Target, a YdgH/BhsA/McbA-like domain containing protein from Serratia marcescens: MKFKVILITLGLFSASAFSAQEITRSEIHQYNKTGNVSISSFRGSFDGALNELRNKVSNKGGEYYRVSSLATSGDSSHWSGTAVIYEKK

Starting nanobody, numbered sequentially rather than by an antibody scheme: QVQLVESGGGLVQAGGSLRLSCAASGRTDRIVIMGWFRQAPGKEREFVAVVFWNNGNTDYAHSVKGRFTISRDNAKNTVYLQMNSLKPEDTAVYYCAVRTRGGGPGGLDYWGQGTQVTVSS

Structure prediction before any mutation:
């Protein structure tokens, strides 16, 4: 009787402390756009909303990004916005 | 490594106008966002206006939309806040702030010392 040993690897992606890096207007030509992320009705401060967009880029594995919009949704406590994800050429 | 200097505050009657300026110096090549915040006595600091340096997009707090305009002069690394139709509720210390490339977690990396705006009835 053969038993297969199933090696269960706990897929702990270590919580990498990397943060995606914003790029400036003068740098954009060195990069290719690869995607975007958005937030919608995110409850928090302006600073919190910026951090959430960065977190979403990082969670998709993006290294570089640019915040293209961030606006309140008619209420100063909720934010909607978009960031563009890039990779180096 | 960015220094910010606000100017243009003062005393104005309700219905009047003021224009604030914020001049950035130092590592200004790293600026990605620049904006205005304000704090009235006994209140938390609140968002007023922002400009995204990369594309020029702007946004405003609901309480100032239609009355305040943020603009920039890239050659001088300066932002302006044109404040029209001022109300006593606009009385606060106004702070300029920037976010730079390579800043830490959170929002804005550098803050000015503030300029007082007082709107009398």
């Amino acid at each position: 009787m053969k038993f297969k040993v199933i090696l269960i690897t706990l897929g702990l992606f270590s919580a990498s402390a990397f943060s995606a890096q914003e790029i400036t207007r003068s740098e954009i030509h060195q990069y290719n756009k690869t995607g975007n992320v958005s937030i919608s009705s995110f409850r928090g401060s302006f600073d919190g909303a910026l951090n959430e967009l960065r977190n979403k880029v990082s969670n998709k594995g993006g290294e570089y990004y640019r915040v293209s919009s961030l606006a309140t949704s008619g209420d100063s406590s909720h934010w909607s916005g978009t960031a563009v994800i890039y990779e180096k050429k | 490594q960015v220094q910010l200097v606000e100017s243009g505050g003062g005393l104005v009657q309700a219905g009047g106008s003021l224009r604030l300026s914020c001049a950035a110096s130092g590592r200004t090549d790293r600026i990605v966002i620049m904006g205005w915040f304000r704090q009235a006595p006994g209140k938390e600091r609140e968002f007023v206006a922002v400009v995204f340096w990369n594309n020029g997009n702007t946004d405003y707090a609901h309480s100032v939309k239609g009355r305040f305009t943020i603009s920039r002069d890239n050659a001088k690394n300066t932002v302006y806040l044109q404040m029209n139709s001022l109300k006593p509720e606009d009385t606060a210390v106004y702070y300029c702030a920037v976010r730079t490339r390579g800043g830490g977690p959170g929002g804005l990396d550098y803050w000015g010392q503030g300029t007082q705006v007082t709107v009398s009835s």

The target site combines helical residues (Arg25, Glu27, Phe46, Asp47, Leu50, Asn51, Arg54), strand residues (Tyr65 to Leu70, Thr72, Trp79) and a loop from Glu22 to Thr24. The nanobody meets it with its CDR loops and framework residues Phe37 and Phe47. All structures and outcomes here come from computation, with nothing measured experimentally. Each mutant is built on the running best, initially the starting nanobody, and compared with it.

## Mutant 1: CDR1 and CDR2

What does R30Y/V32P/N55L do? The modelled interface deteriorates, and no reliable binding arrangement emerges. In the starting nanobody, Arg30 grazes the target's Thr24, Val32 rests against Glu22 and Thr24, and Asn55 hydrogen-bonds to the backbone of Ser68. Leucine's side chain cannot make that bond and proline may distort CDR1, but the edits cannot be judged separately.

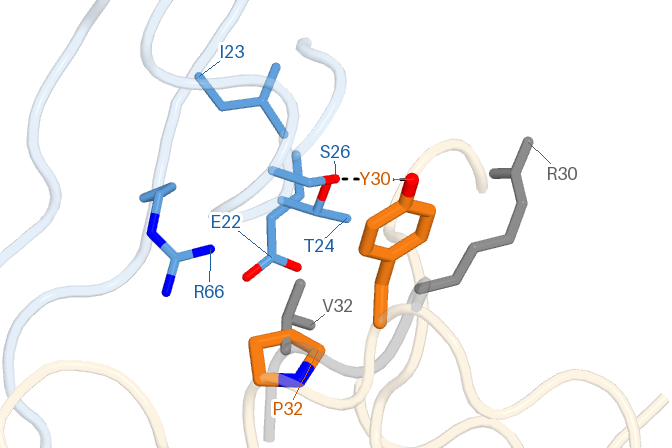
V32P and R30Y near target Glu22 and Thr24, with old side chains gray, new ones orange and target residues blue. Only one of the repeated predictions is pictured each time, with dashes for its possible hydrogen bonds; the text counts only contacts that most of the models share.

## Mutant 2: position 106

How does G106D fare in CDR3? The modelled interface deteriorates. Gly106 lightly touches the target's Asp47 and Asn51, and the mutant cannot be placed with confidence. Aspartate would bring bulk and negative charge close to Asp47, either of which could be responsible.

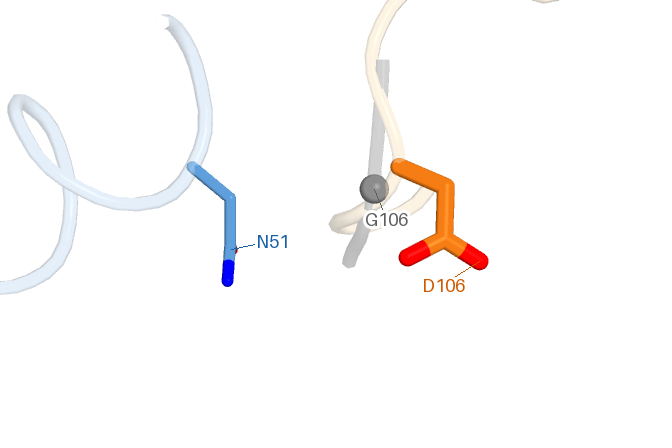
G106D beside target Asn51.

## Mutant 3: across the CDRs

What follows from D29S/N54W/L108G? Again the modelled interface deteriorates, leaving the arrangement uncertain. Asp29 only skims the target's Thr24, but Asn54 hydrogen-bonds with Arg25 and lies against Arg66, while Leu108 covers Phe46. Tryptophan may crowd the arginines, and glycine gives up a hydrophobic side chain.

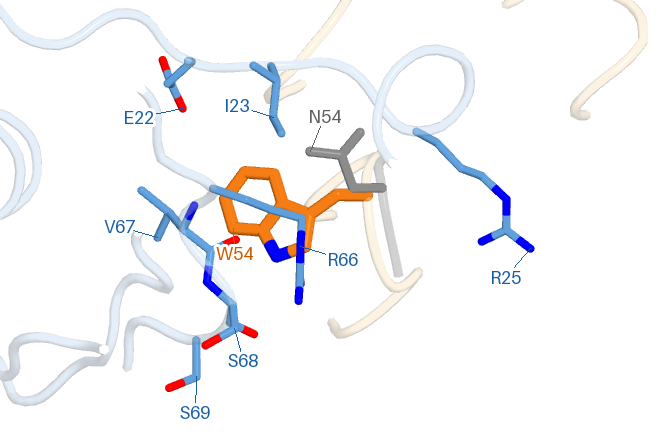
N54W, laid onto the earlier design's pose, near target Arg25 and Arg66.

## Mutant 4: position 59

What happens with D59A in CDR2? The modelled interface improves greatly, and this becomes the running best. Asp59 lies against the target's Leu70 and Ala71 and hydrogen-bonds to the backbone of Thr72. Alanine keeps only the Leu70 contact, while the backbone of the binder's Gly107 gains a hydrogen bond to Asp47. Burying a carboxylate beside nonpolar residues probably costs more than its hydrogen bond repays.

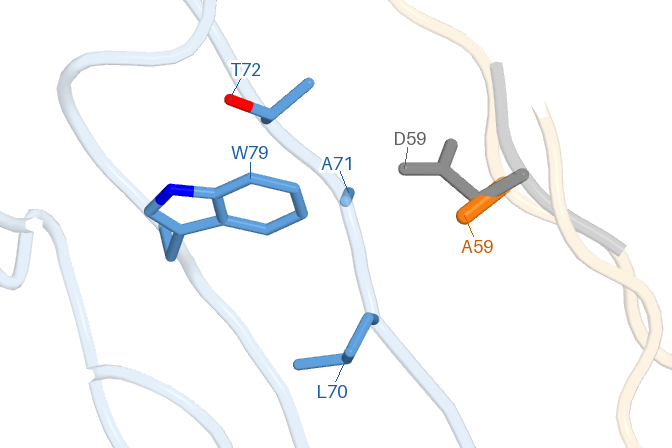
D59A among target Leu70, Ala71, Thr72 and Trp79.

## Mutant 5: CDR1 and CDR3

With Ala59 in place, what does R30G/I33Y/G107D bring? The modelled interface deteriorates sharply, with no dependable placement. Arg30 is peripheral, but Ile33 nestles against the target's Phe46 and Leu50, where tyrosine may be too large. Asp107 would put a negative charge beside Asp47, the glycine's hydrogen-bond partner. Neither explanation is tested alone.

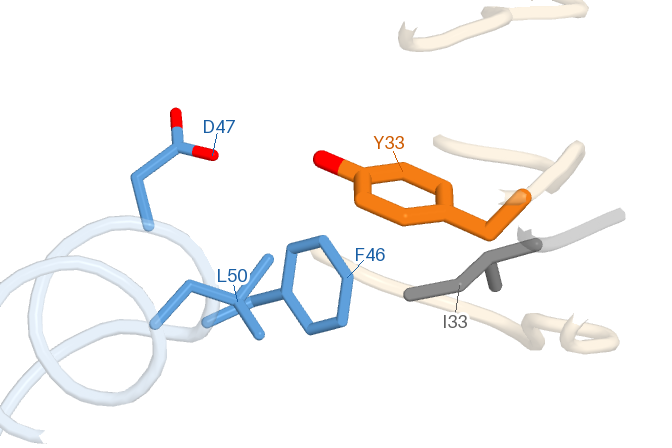
I33Y facing target Phe46, Asp47 and Leu50.

## Mutant 6: position 52

What is the effect of F52S in CDR2? The modelled interface deteriorates severely. The ring of Phe52 lies across the target's strand at Val67, Ser69 and Leu70. Small, polar serine cannot cover that surface, which plausibly explains why no convincing complex is predicted.

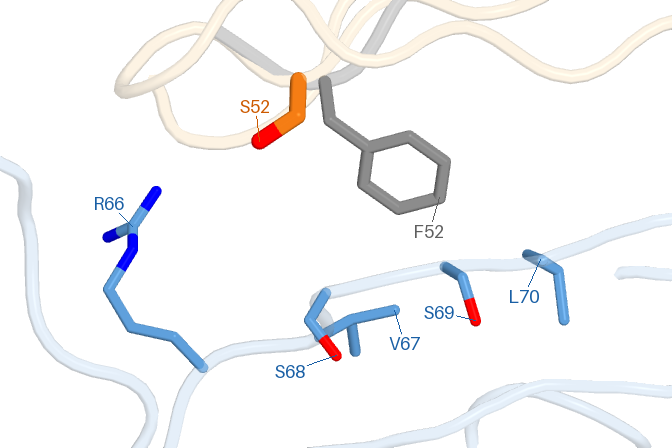
F52S over the target strand from Arg66 to Leu70.

## Mutant 7: position 50

How does V50F compare? The modelled interface deteriorates markedly. Val50 in CDR2 touches the target's Phe46, and phenylalanine reaches Leu70 as well, while the binder's Arg101 picks up Ile23. However, Ala59 loses Leu70 and Gly107 loses its bond to Asp47. The larger ring seems to disturb a fit that was already snug.

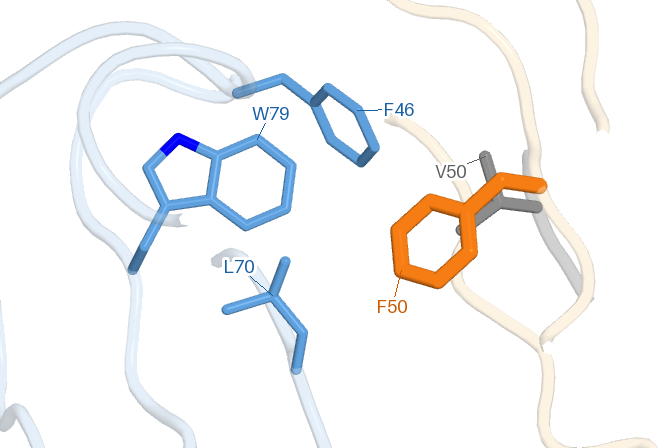
V50F with target Phe46, Leu70 and Trp79.

## Mutant 8: CDR2 and CDR3

What comes of N57R/P105F/G107V? A large deterioration of the modelled interface, with no trustworthy arrangement. Beforehand, Asn57 hydrogen-bonds to the backbone of the target's Ser68, Pro105 brushes Asn51 and Arg54, and the Gly107 backbone bonds to Asp47. Every replacement is bulkier, so crowding is plausible, though its source is unclear.

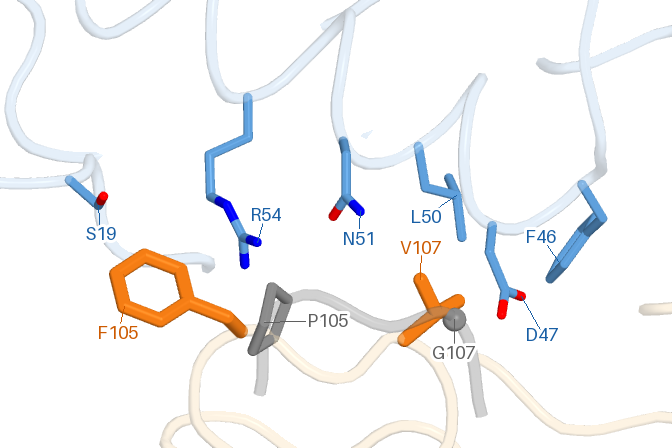
G107V and P105F near target Asp47, Leu50, Asn51 and Arg54.

## Mutant 9: positions 30, 53 and 54

Where does R30F/W53L/N54S lead? The modelled interface improves, and all these edits enter the running best. Phe30 grazes the target's Thr24 as arginine did, and Leu53 brushes Arg25, whereas tryptophan had no consistent contact. Ser54 trades asparagine's packing against Arg25 and Arg66 for a hydrogen bond to Arg66. The binder's Arg101 loses its bond to the Glu22 backbone. Smaller CDR2 residues may settle better beside the arginines, but the gain belongs to the set.

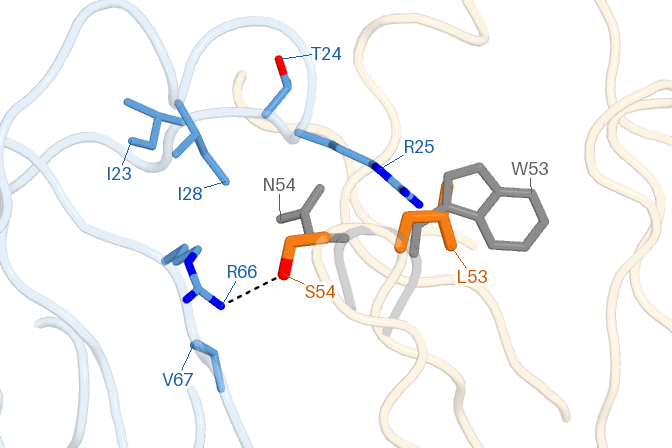
N54S and W53L near target Arg25 and Arg66.

## Mutant 10: positions 30, 59 and 100

What does F30E/A59D/T100V do to this design? The modelled interface deteriorates steeply. Glu30 still skims the target's Thr24, and Val100 lacks threonine's faint touch on Glu22. Asp59 lies against Leu70 and Ala71, bonding to the Leu70 backbone. The binder's Val32 gains packing with Glu22 and Ser54 with Arg66, while Arg99 and Arg101 lose theirs with Glu22. The restored aspartate is the leading suspect, since removing it alone helped so much.

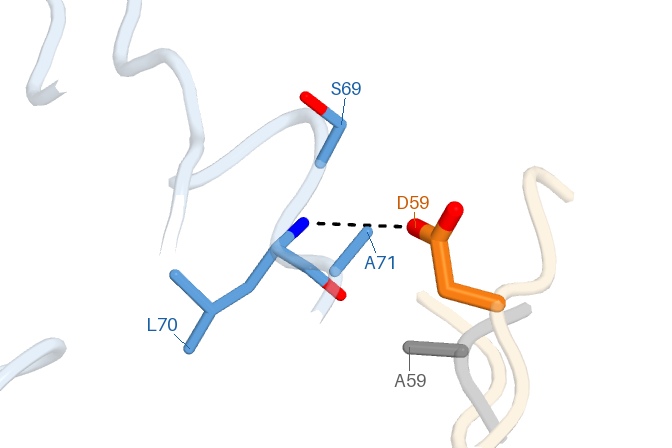
A59D beside target Ser69, Leu70 and Ala71.

## Mutant 11: positions 56, 100 and 104

And G56D/T100V/G104R? The modelled interface improves, making this the running best. Neither glycine has a steady contact in the preceding design, but Asp56 now forms a salt bridge with the target's Arg25, and Arg104 with Asp47. Val100 remains marginal at Glu22, while the binder's Arg99 gains contact with Leu50 and Pro105 with Arg54. Charge pairing probably drives the gain, although no edit is isolated.

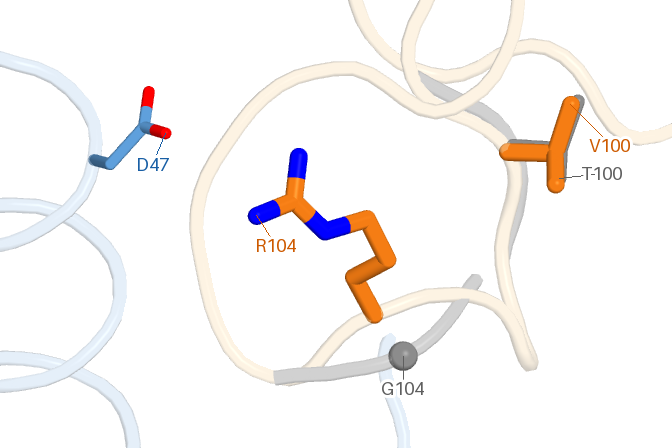
G104R and T100V, with target Asp47.

## Mutant 12: position 57

Does N57S make a difference? The modelled interface is essentially unchanged, and the running best keeps Asn57. Serine preserves the hydrogen bond to the backbone of the target's Ser68, suggesting that either small polar residue can serve. The binder's Phe52 loses Ser69 and Pro105 loses Arg54, at little apparent cost.

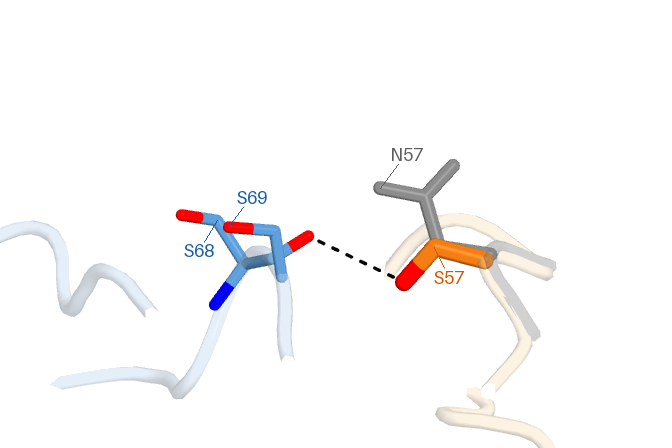
N57S next to target Ser68 and Ser69.

## Mutant 13: position 59

What about A59K? The modelled interface deteriorates heavily, and the binder has no credible placement. Alanine sits against the target's Leu70, where lysine would bring length and charge. Since aspartate also fares worse than alanine, this spot appears to prefer a small, uncharged side chain.

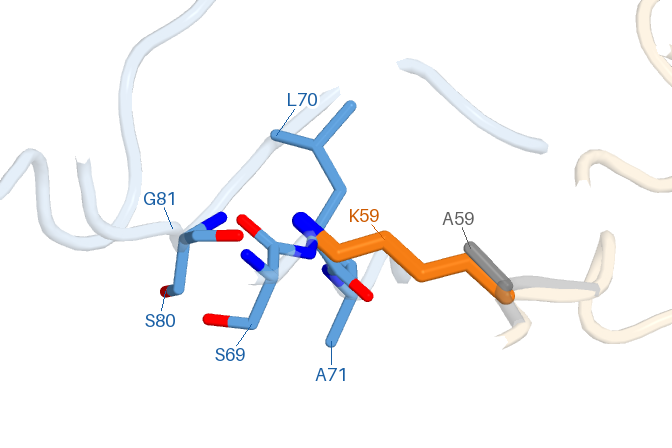
A59K, laid onto the earlier design's pose, near target Ser69, Leu70 and Ala71.

## Mutant 14: position 105

How does P105Q turn out? The modelled interface deteriorates. Pro105 leans against the target's Arg54, whereas glutamine only brushes Asn51 and Arg54. Proline's rigid ring may both supply packing and hold this glycine-rich stretch of CDR3 in shape.

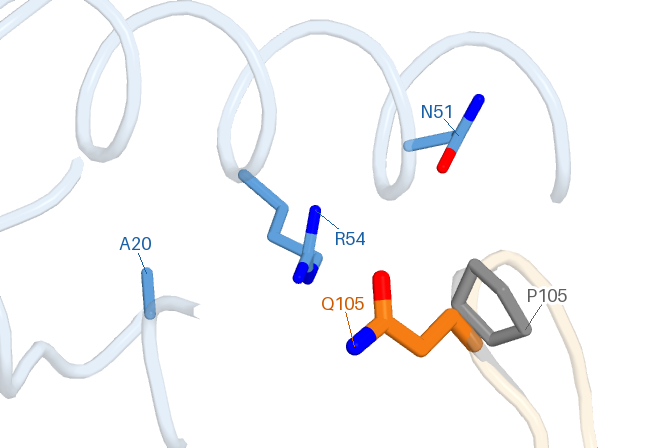
P105Q near target Asn51 and Arg54.

## Mutant 15: position 106

What does G106N change? It makes the modelled interface deteriorate. Gly106 skims the target's Asp47, Leu50 and Asn51, and asparagine presses more closely on Asp47 and Asn51. The binder's Pro105 swaps packing against Arg54 for a backbone hydrogen bond, and Arg99 loses Leu50. Because neutral asparagine and charged aspartate both lose ground, glycine's small size or backbone freedom probably matters here.

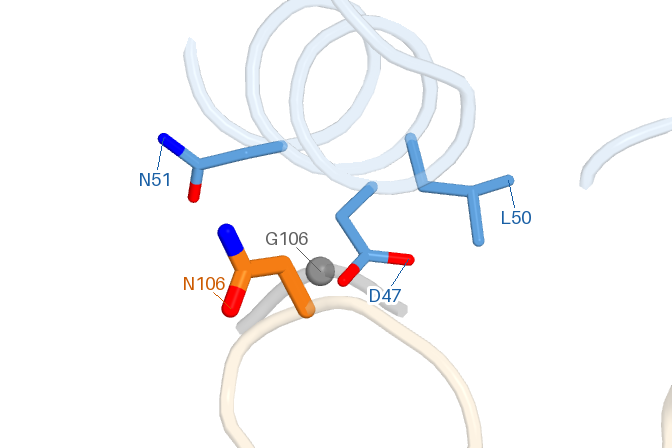
G106N against target Asp47, Leu50 and Asn51.

## Mutant 16: positions 53, 54 and 105

What results from L53V/S54D/P105L? The modelled interface deteriorates. In the running best, the Leu53 backbone hydrogen-bonds to the target's Arg25, which Val53 merely grazes. Asp54 replaces serine's hydrogen bond to Arg66 with a salt bridge, lies against both arginines and bonds to Arg25 through its backbone. Leu105 keeps proline's contact with Arg54. These contacts do not explain the decline, though losing proline's rigidity may contribute.

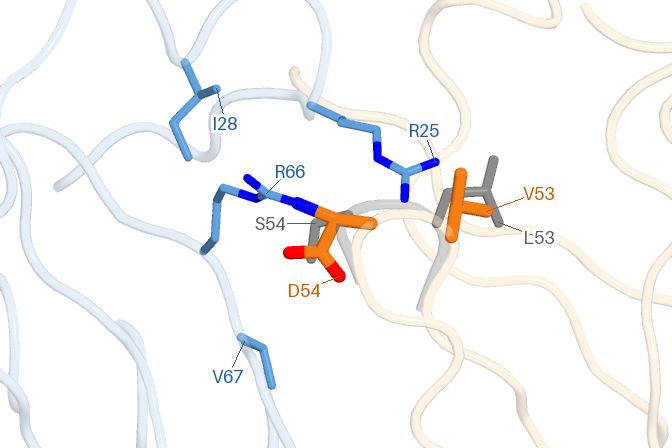
S54D and L53V near target Arg25 and Arg66.

## Mutant 17: positions 32, 52 and 99

How does V32L/F52E/R99D perform? The modelled interface deteriorates drastically, and no reliable complex is found. Val32 touches the target's Thr24, Phe52 covers Val67, Ser69 and Leu70, and Arg99 contacts Leu50 and forms a salt bridge with Glu22. Glutamate puts charge on a largely nonpolar patch, and aspartate faces Glu22 with a like charge. Either could be costly, and leucine's effect is hidden.

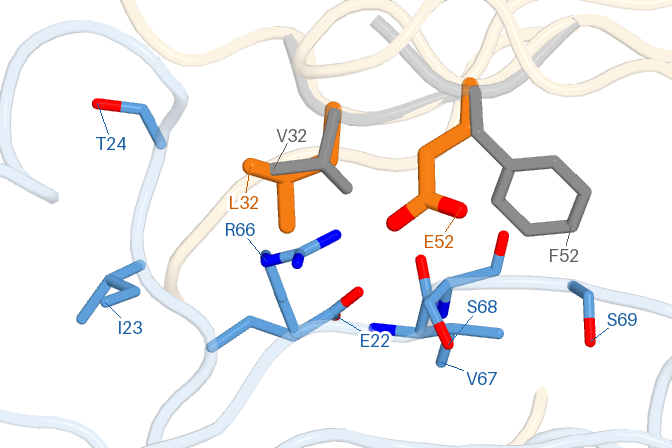
F52E and V32L, laid onto the earlier design's pose, near target Thr24, Val67 and Ser69.

## Mutant 18: position 107

What is the result of G107S? A large deterioration of the modelled interface. Gly107 lightly touches the target's Phe46, Asp47 and Leu50, and serine retains only Asp47. Elsewhere in the binder, Phe52 loses Ser69, Ser54 its bond to Arg66, and Arg99 its contact with Leu50. Even a small side chain seems to shift the fit, consistent with the setbacks of the mutants containing Asp107 or Val107.

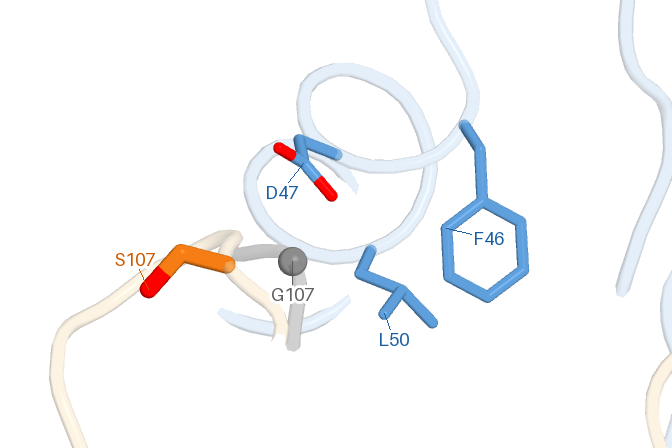
G107S near target Phe46, Asp47 and Leu50.

## Mutant 19: position 101

What does R101K do in CDR3? The modelled interface holds about level, so Arg101 stays. Lysine likewise lies along the target's Glu22, Thr24 and Glu27 and keeps the salt bridge to Glu27. A long, positively charged side chain appears sufficient.

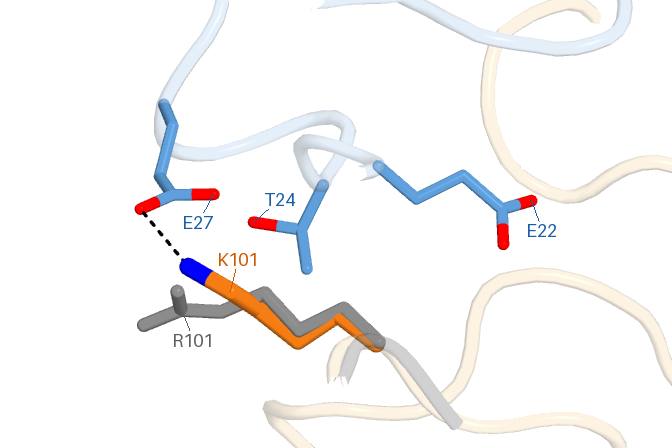
R101K with target Glu22, Thr24 and Glu27.

## The best design and the target's preferences

Mutant 11 is the best overall, with a confidently modelled interface that improves greatly on the start. It carries R30F/W53L/N54S/G56D/D59A/T100V/G104R: QVQLVESGGGLVQAGGSLRLSCAASGRTDFIVIMGWFRQAPGKEREFVAVVFLSNDNTAYAHSVKGRFTISRDNAKNTVYLQMNSLKPEDTAVYYCAVRVRGGRPGGLDYWGQGTQVTVSS

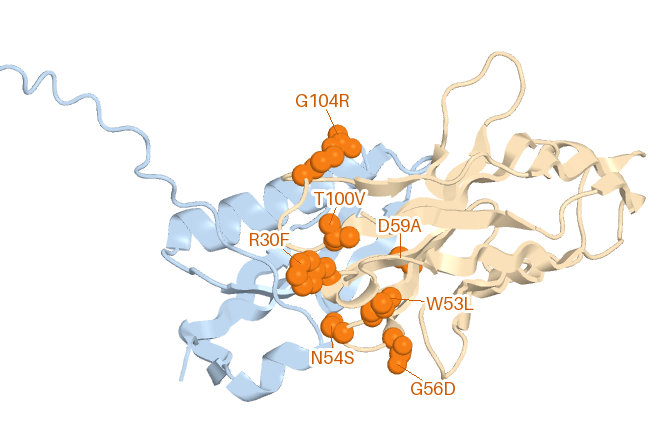
The final complex, with the target pale blue, the binder pale orange and side chains that differ from the start as orange spheres.

The predictions favor a closely fitted hydrophobic core. The binder's Phe37, Phe47, Val50 and Leu108 surround the target's Phe46, Ile33 meets Leu50, and Phe52 covers Val67, Ser69 and Leu70. Position 52 appears to need a large nonpolar side chain, position 50 a compact one, and position 59 a small, uncharged one.

Around this core, they favor complementary charges: the binder's Arg99 opposite Glu22, arginine or lysine at 101 opposite Glu27, Arg104 opposite Asp47, and Asp56 opposite Arg25. Small polar residues suit the target's strand, with Ser54 bonding to Arg66, and Asn55 and either asparagine or serine at 57 bonding to the Ser68 backbone. Support for positions 54, 56 and 104 comes only from combined edits.

Against the target's helix, the predictions favor keeping Pro105, Gly106 and Gly107. They argue against side chains at 106 or 107, charge at 59, an aromatic ring at 50, and loss of the ring at 52. An added contact is no guarantee of a better modelled interface when it disturbs the neighboring fit.